Substitutions in a nanobody modelled against a Christensenellaceae transcriptional repressor

The target was a transcriptional repressor from a Christensenellaceae bacterium.

Target sequence: MAHYNTAQREMLLKLLERYAGQALSIGEILELLAKKEDAPGKSTVYRLISSFEKEGLVLRHALSKGRGYAYTLSRDNCNEHLHLKCSSCQKIEHLGDDETRMIERNLSSVGFKLLSGSTTIVGICRHCQSDTERKKEQP

Starting nanobody (VHH), numbered sequentially along the chain: EVQLVESGGGLVQAGGSLRLFCAASGFTFSKAAMAWLRQAPGKRREWVALITSLDRDFYADSVKDRFTISRDNAKNTVSLQMNSLKPEDTAIYFCARYEGDARWLWGQGTQVTVSS

This is the structural model for those sequences.
């Protein structure tokens, strides 16, 4: 079991999300993370990036001139977002990426791997909650 | 020892422009990221702009599209072009050079004052 700081994992994910669409080298990741006081060191960044690659969270790209690699978040992840279905109006929405990853991490901490692309959470959307309140208020 | 010296600060009216310069001196073996930070009175030092070791530039949201960081590797200098200045930009501006292992070398700073 790899032992690492959860805050440093979250910091790296937020950096990659902030610069989504750009491929960043390990060196650039280190430079950008070093803006924060508790920034992870080189070995931790390598380990985390390797883990993210194995998990499919990042894609590795060869740098020009054949020197090393750069990394991006995996972009088209609609199949990796949780779906929300309103049982009242039947509409389906995508939960945001941050919220989906948070739920995945929480379940992982109790030993459960969530298959987000195959999972739909059923509930009542904000609009249908408001309609229920309006019906109760009408004579 | 590597030393960083900022210059170009001063008083400017809101809406105006100012260009800061940072000269690195001493012996260096590698190209490194350079950055500008600022500290307003009573506030924490905040990152303003960063140019990576691969010459890609990044900006704080508050200065994006108004400030431009650039580097001259032949002269070992970095500059910050500041346009459309606001009173909120008033601060001491520091140049920084990345030294590895999450460590930065800082200059002594130059004062920028933007009057309304």
């Amino acid at each position: 079991m790899a032992h690492y700081n959860t805050a440093q994992r979250e910091m790296l994910l937020k950096l990659l999300e902030r610069y989504a669409g750009q491929a960043l080298s390990i060196g650039e990741i280190l430079e950008l993370l070093a803006k924060k006081e508790d920034a992870p060191g080189k070995s931790t960044v390598y380990r985390l990036i390797s883990s993210f690659e194995k998990e499919g969270l990042v894609l590795r790209h060869a740098l020009s001139k054949g020197r090393g690699y750069a990394y991006t978040l995996s972009r088209d992840n609609c199949n990796e977002h949780l779906h929300l279905k309103c049982s009242s109006c039947q509409k389906i929405e995508h939960l945001g990426d941050d919220e989906t990853r948070m739920i995945e991490r929480n379940l992982s901490s109790v030993g459960f791997k969530l298959l987000s692309g195959s999972t739909t959470i059923v509930g009542i959307c904000r609009h249908c909650q408001s309609d229920t309140e309006r019906k109760k208020e009408q004579p | 020892e590597v030393q960083l010296v900022e210059s170009g600060g001063g008083l400017v009216q809101a809406g105006g422009s100012l260009r800061l310069f940072c000269a690195a001196s001493g012996f260096t073996f590698s190209k490194a990221a350079m950055a500008w930070l600022r500290q307003a009175p009573g506030k924490r030092r905040e990152w303003v702009a960063l140019i990576t070791s691969l010459d890609r530039d990044f900006y704080a949201d508050s200065v994006k599209d108004r400030f431009t960081i650039s580097r001259d590797n032949a002269k070992n200098t970095v500059s910050l072009q500041m346009n459309s200045l606001k009173p909120e930009d008033t601060a001491i501006y520091f140049c920084a050079r990345y030294e590895g292992d999450a460590r930065w070398l800082w200059g002594q700073g130059t004062q920028v004052t933007v009057s309304s």

The binding outcomes below were judged from predicted structures, so both were computed rather than measured.

1. L50F and L54V, made together in CDR2 of the binder, were predicted to strongly disfavor complex formation relative to the starting design, which served as the baseline. In that design, L50 lay against target residues L32 and K35, and L54 against the target's E28. The variant could not be placed reliably on the target. A rigid phenyl ring may have crowded position 50, or the shorter valine may have lost its reach to E28, but the round did not separate these possibilities. Neither substitution was kept.

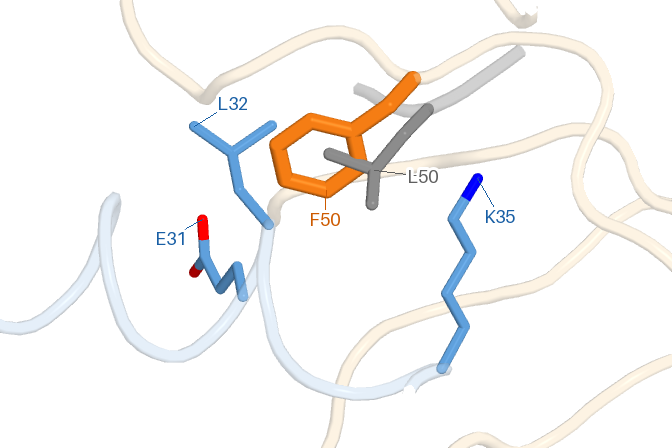
The L50F substitution beside target residues E31, L32 and K35, with the old side chain in gray, the new one in orange and the target's residues in blue. Here and below, any dashes link polar atoms that lie close in one sampled model; the text follows the consensus of the predictions, so the two can differ.

2. Y98I and A102I in CDR3, when compared with the baseline, produced much looser predicted binding. The binder's Y98 had rested on target residues E31 and A34, whereas A102 had only grazed A34 and A39. No dependable binding mode emerged for the variant. Isoleucine branches close to the backbone and might have been either a poor replacement for the flat tyrosine ring or too bulky a replacement for alanine. Both substitutions were discarded.

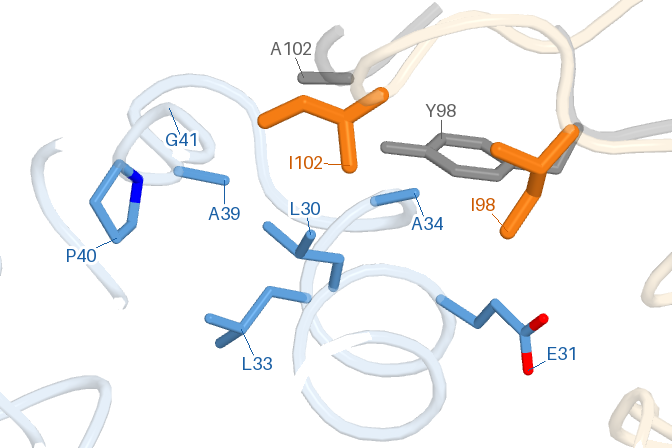
The Y98I and A102I substitutions, with target residues including L30, E31, A34, A39 and P40.

3. The R56Y variant was predicted to associate with the target far less readily than the baseline. R56, in CDR2, had formed a salt bridge with the target's E28 and a hydrogen bond to the backbone of its loop residue A23. With tyrosine there, the placement of the binder became uncertain. Tyrosine can donate a hydrogen bond but has neither the charge nor the flexibility of arginine, and probably could not serve both partners. R56 was retained.

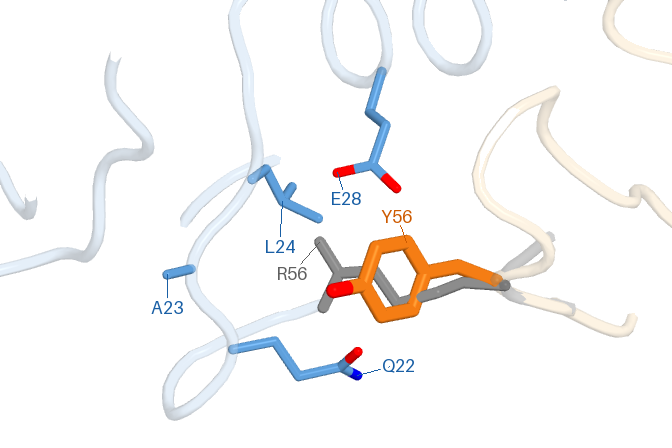
The R56Y variant laid onto the earlier design's pose, with target residues Q22, A23, L24 and E28.

4. A33V in CDR1 was expected to lower affinity for the target sharply. The methyl group of the binder's A33 had sat against E31 on a target helix, and the valine variant had no well-defined bound arrangement. So large an effect from two additional methyl groups suggested that the chains approached too closely here to admit a branched side chain. The baseline kept its alanine.

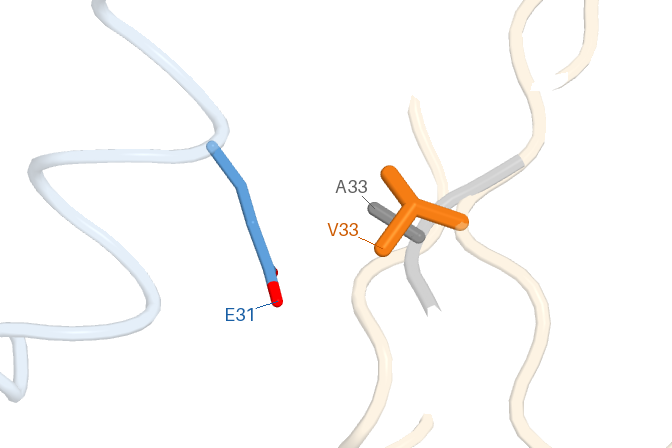
The A33V substitution next to target residue E31.

5. The predicted binding outcome for W104Y in CDR3, with the baseline as the point of comparison, was a large loss. W104 had both covered the target's A34 and hydrogen-bonded to its backbone, while no trustworthy contacts could be assigned to Y104. Although both residues are aromatic, tyrosine offers a smaller surface and carries its hydrogen-bond donor in a different place, so the particular geometry of the indole ring may have mattered. The substitution was dropped.

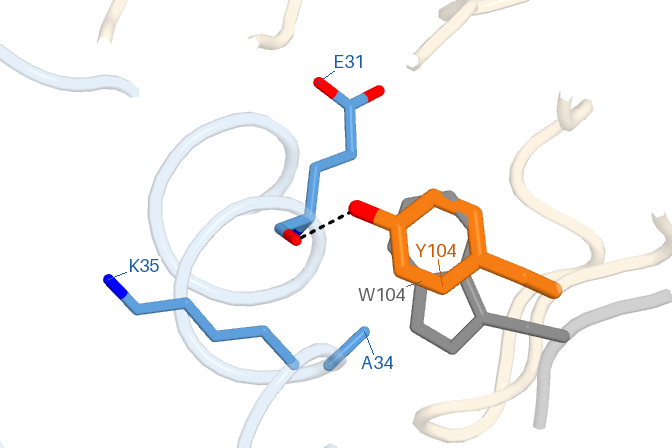
The W104Y substitution with target residues E31, A34 and K35.

6. Owing to L50H in CDR2, the modelled complex strengthened relative to the baseline. Histidine preserved the leucine's contacts with target residues L32 and K35, added contact with E31, and formed hydrogen bonds to both E31 and K35. Elsewhere in the binder, Y98 came to rest against the target's L30, and W104 gained contact with E31 and a hydrogen bond to its backbone. An imidazole ring can both donate and accept hydrogen bonds, which plausibly suited a patch where a leucine lay among oppositely charged side chains. The L50H design became the baseline.

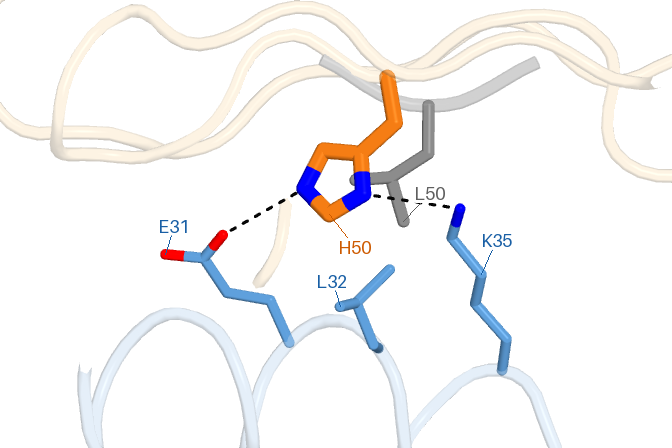
The L50H substitution with target residues E31, L32 and K35.

7. S53T and L54I in CDR2 were predicted to leave complex formation essentially unaffected. The binder's S53 had hydrogen-bonded to the target's E31 through both backbone and side chain, but T53 made no persistent contact, and I54 only brushed the E28 that L54 had leaned on. The binder's T52 also lost its hydrogen bond to E28. In exchange, R56 settled against E28 and F58 against the target's L24. These gains may have offset the losses, and the baseline was left as it stood.

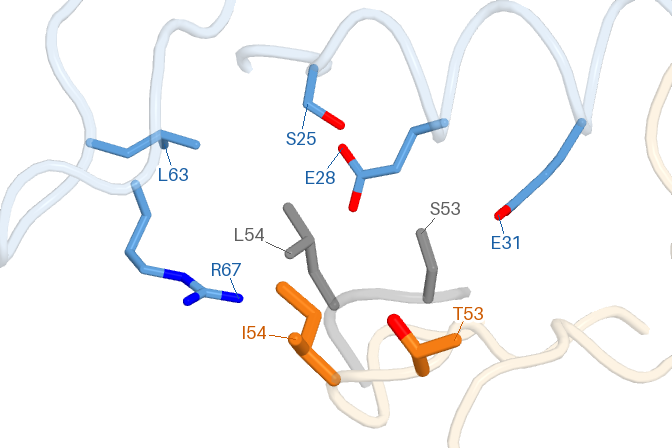
The S53T and L54I substitutions with target residues S25, E28, E31, L63 and R67.

8. T52Y in CDR2 gave far looser computed binding than the baseline. The threonine had touched the target's E28 and hydrogen-bonded to it, whereas the tyrosine variant found no reliable position on the target. Because that hydrogen bond had disappeared in round 7 without a net penalty, the bulk of the ring seemed a likelier cause than the missing bond. T52 stayed.

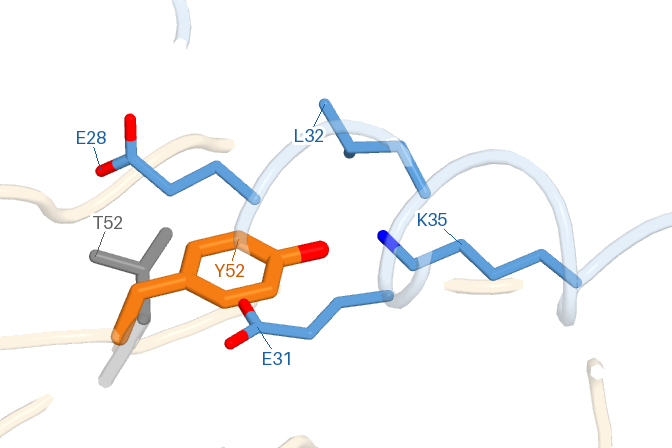
The T52Y variant laid onto the earlier design's pose, with target residues E28, E31, L32 and K35.

9. The variant carrying Y98R in CDR3 was expected to associate much less readily than the baseline. Y98 had spread across the target's helical residues L30, E31 and A34. Arginine might in principle have paired with E31, but no credible complex was obtained. The result was consistent with round 2 and suggested that this site favored a broad aromatic surface over a complementary charge. The substitution was not adopted.

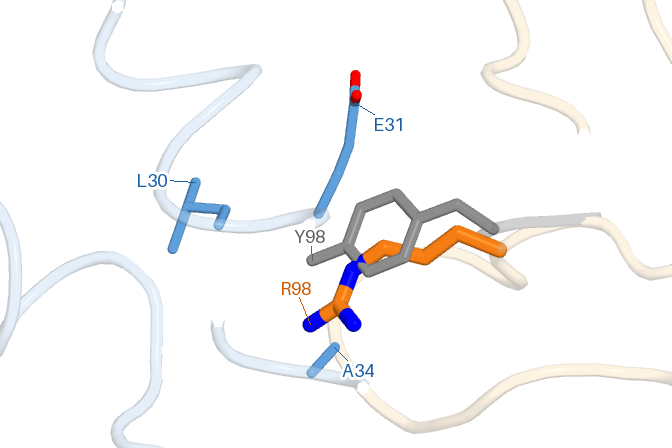
The Y98R variant laid onto the earlier design's pose, with target residues L30, E31 and A34.

10. Y59E in CDR2 was expected to leave affinity about where it stood in the baseline. Y59 had made only glancing contact with the target's R18, and E59 formed no lasting interaction despite carrying the opposite charge to that arginine. The position appeared too peripheral for its chemistry to count for much, and the substitution was not carried forward.

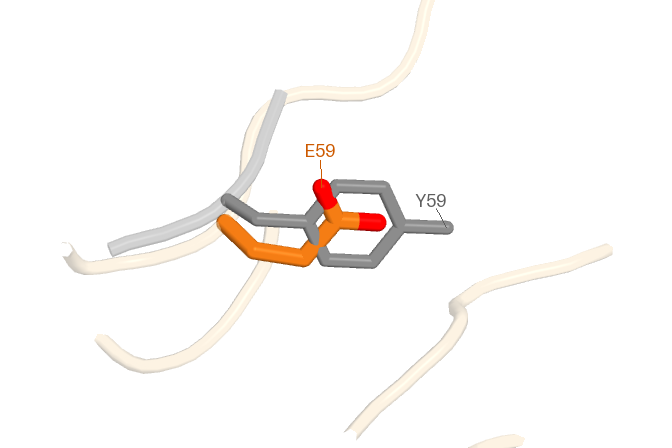
The Y59E substitution, with no target residue close enough to be drawn.

11. For S53Q and L54F together in CDR2, the predicted outcome against the baseline was a gain. Q53 gave up the serine's hydrogen bonds to the target's E31 and held no steady contact, while F54 lay against the target's loop residue R67 instead of E28. As in round 7, the binder's T52 lost its hydrogen bond to E28, R56 gained contact with E28, and F58 reached the target's L24. Those shared changes had brought no net benefit earlier, which made the meeting of an aromatic ring with an arginine, often a favorable pairing, a plausible explanation. Neither substitution was tested alone, however, so the credit belonged to the pair. Both joined H50 in the baseline.

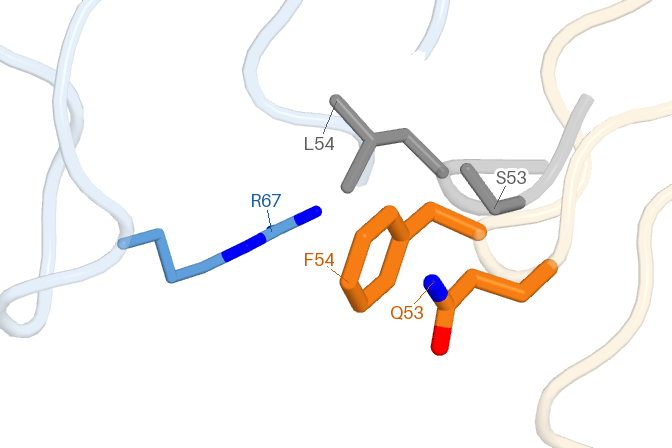
The S53Q and L54F substitutions with target residue R67, the old binder laid onto the new pose.

12. With R56I, the modelled complex weakened greatly. In the baseline, the binder's R56 hydrogen-bonded to the target's Q22 and to the backbone of A23, and it lay along E28 while forming a salt bridge with it. The isoleucine variant could not be positioned with confidence, presumably because a short, nonpolar side chain could supply none of those polar interactions. The arginine was kept.

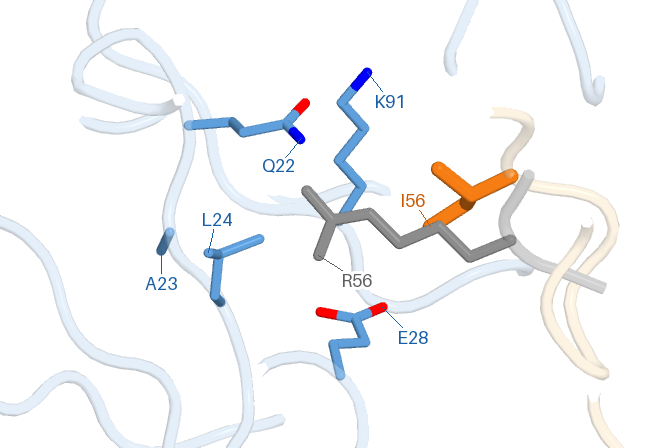
The R56I substitution with target residues Q22, A23, L24, E28 and K91.

13. T52I in CDR2 and A102Y in CDR3 were together predicted to disfavor complex formation heavily. Both original residues had only skimmed the target in the baseline, T52 at E28 and E31, and A102 at A34, A39 and P40. The variant yielded no convincing bound geometry. Light contact need not mean spare room, and either larger side chain could have caused crowding, although their separate effects remained unknown. Neither was retained.

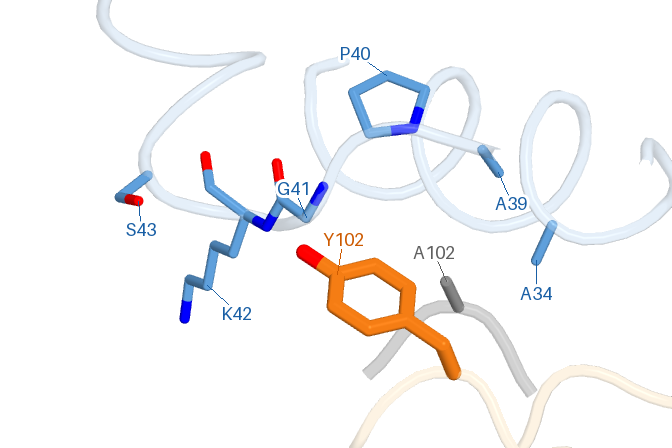
The A102Y substitution, with the variant laid onto the earlier design's pose, near target residues including A34, A39 and P40.

14. F58Y in CDR2, set against the baseline, produced much looser predicted binding. F58 had nestled among target residues Y19, L24 and L32. Y58 kept the contacts with Y19 and L32 and gained a hydrogen bond to the target's E28, but lost L24. These modest changes did not fully explain the size of the loss. The hydroxyl may have been costly to bury in a largely nonpolar patch, or may have disturbed the pairing of E28 with the binder's R56. F58 remained in place.

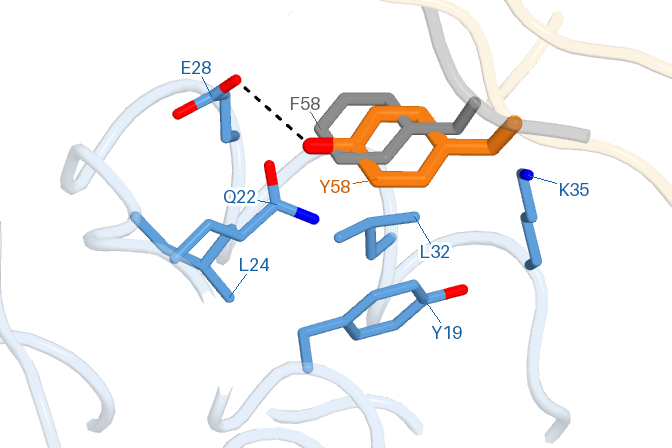
The F58Y substitution with target residues including Y19, L24, E28 and L32.

15. The R56L variant was computed to associate far less readily than the baseline. The arginine's network with target residues Q22, A23 and E28 gave way to a complex too uncertain to interpret. Leucine lacks the branching near the backbone that constrains isoleucine, yet fared similarly. Taken with the tyrosine result, this pointed to the loss of the charged, hydrogen-bonding guanidinium group as the common cause. The baseline was unchanged.

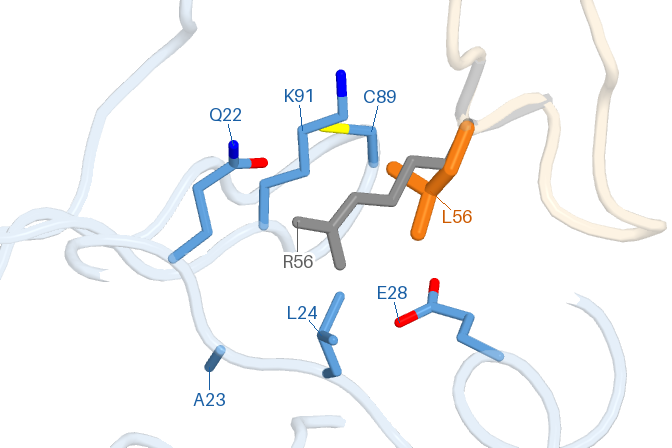
The R56L variant laid onto the earlier design's pose, with target residues including Q22, A23, L24 and E28.

16. H50L, which restored the starting residue, was expected to lower affinity substantially from the baseline. H50 had contacted target residues E31, L32 and K35 and hydrogen-bonded to the two charged ones, which a leucine side chain cannot do. The variant had no reliable binding mode, even though leucine had supported one in the starting design. One possible reason was that the histidine's bond to E31 mattered more once the binder's S53 no longer engaged that residue. H50 was retained.

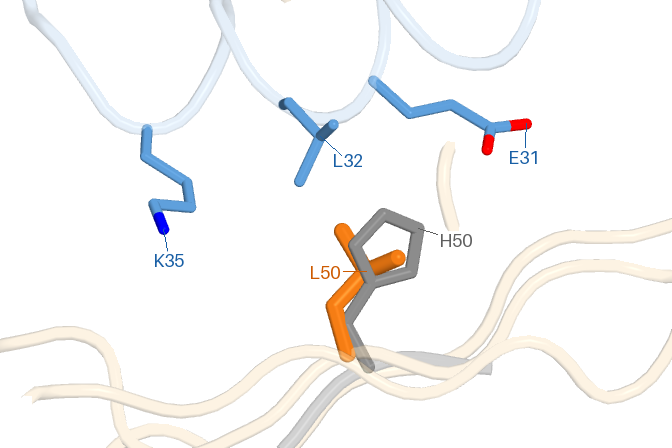
The H50L substitution with target residues E31, L32 and K35.

The best design overall was that of round 11, carrying L50H, S53Q and L54F. Its predicted binding was far better than that of the starting design, although the interface was modelled with only moderate confidence.

Final sequence: EVQLVESGGGLVQAGGSLRLFCAASGFTFSKAAMAWLRQAPGKRREWVAHITQFDRDFYADSVKDRFTISRDNAKNTVSLQMNSLKPEDTAIYFCARYEGDARWLWGQGTQVTVSS

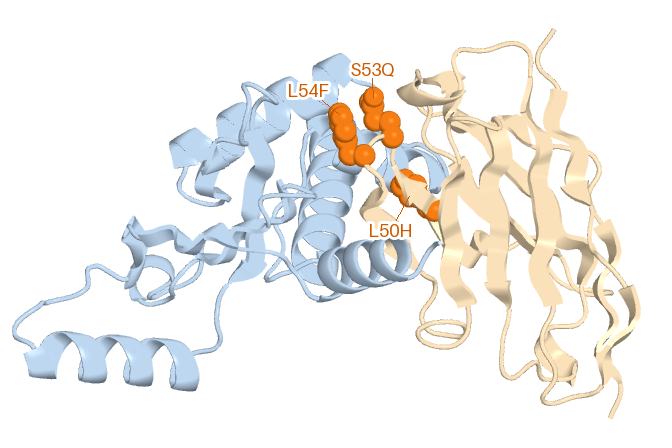
The whole final complex, with the target in pale blue, the binder in pale orange and the side chains that differ from the start as orange spheres.

Taken together, the predictions favored a binder that matched the mixed charged and nonpolar surface of the target helix from E28 to K35. In CDR2, this meant histidine at position 50 to hydrogen-bond with the target's E31 and K35, arginine at 56 to link E28 with Q22 and A23, and phenylalanine at 58 against Y19, L24 and L32. Phenylalanine at 54, beside the target's R67, was favored in combination with glutamine at 53. In CDR3, the aromatic rings of Y98 and W104 were preferred over the target's E31 and A34. The framework residues W47 and D61 engaged the target's K35 and R18, respectively, but were never varied.

The predictions argued against enlarging the binder's A33 or T52, removing the charge at 56, adding a hydroxyl at 58, returning to leucine at 50, or replacing the rings at 98 and 104. Larger residues at 102 were suspect, though tested only alongside other substitutions, while positions 53, 54 and 59 appeared the most open to change.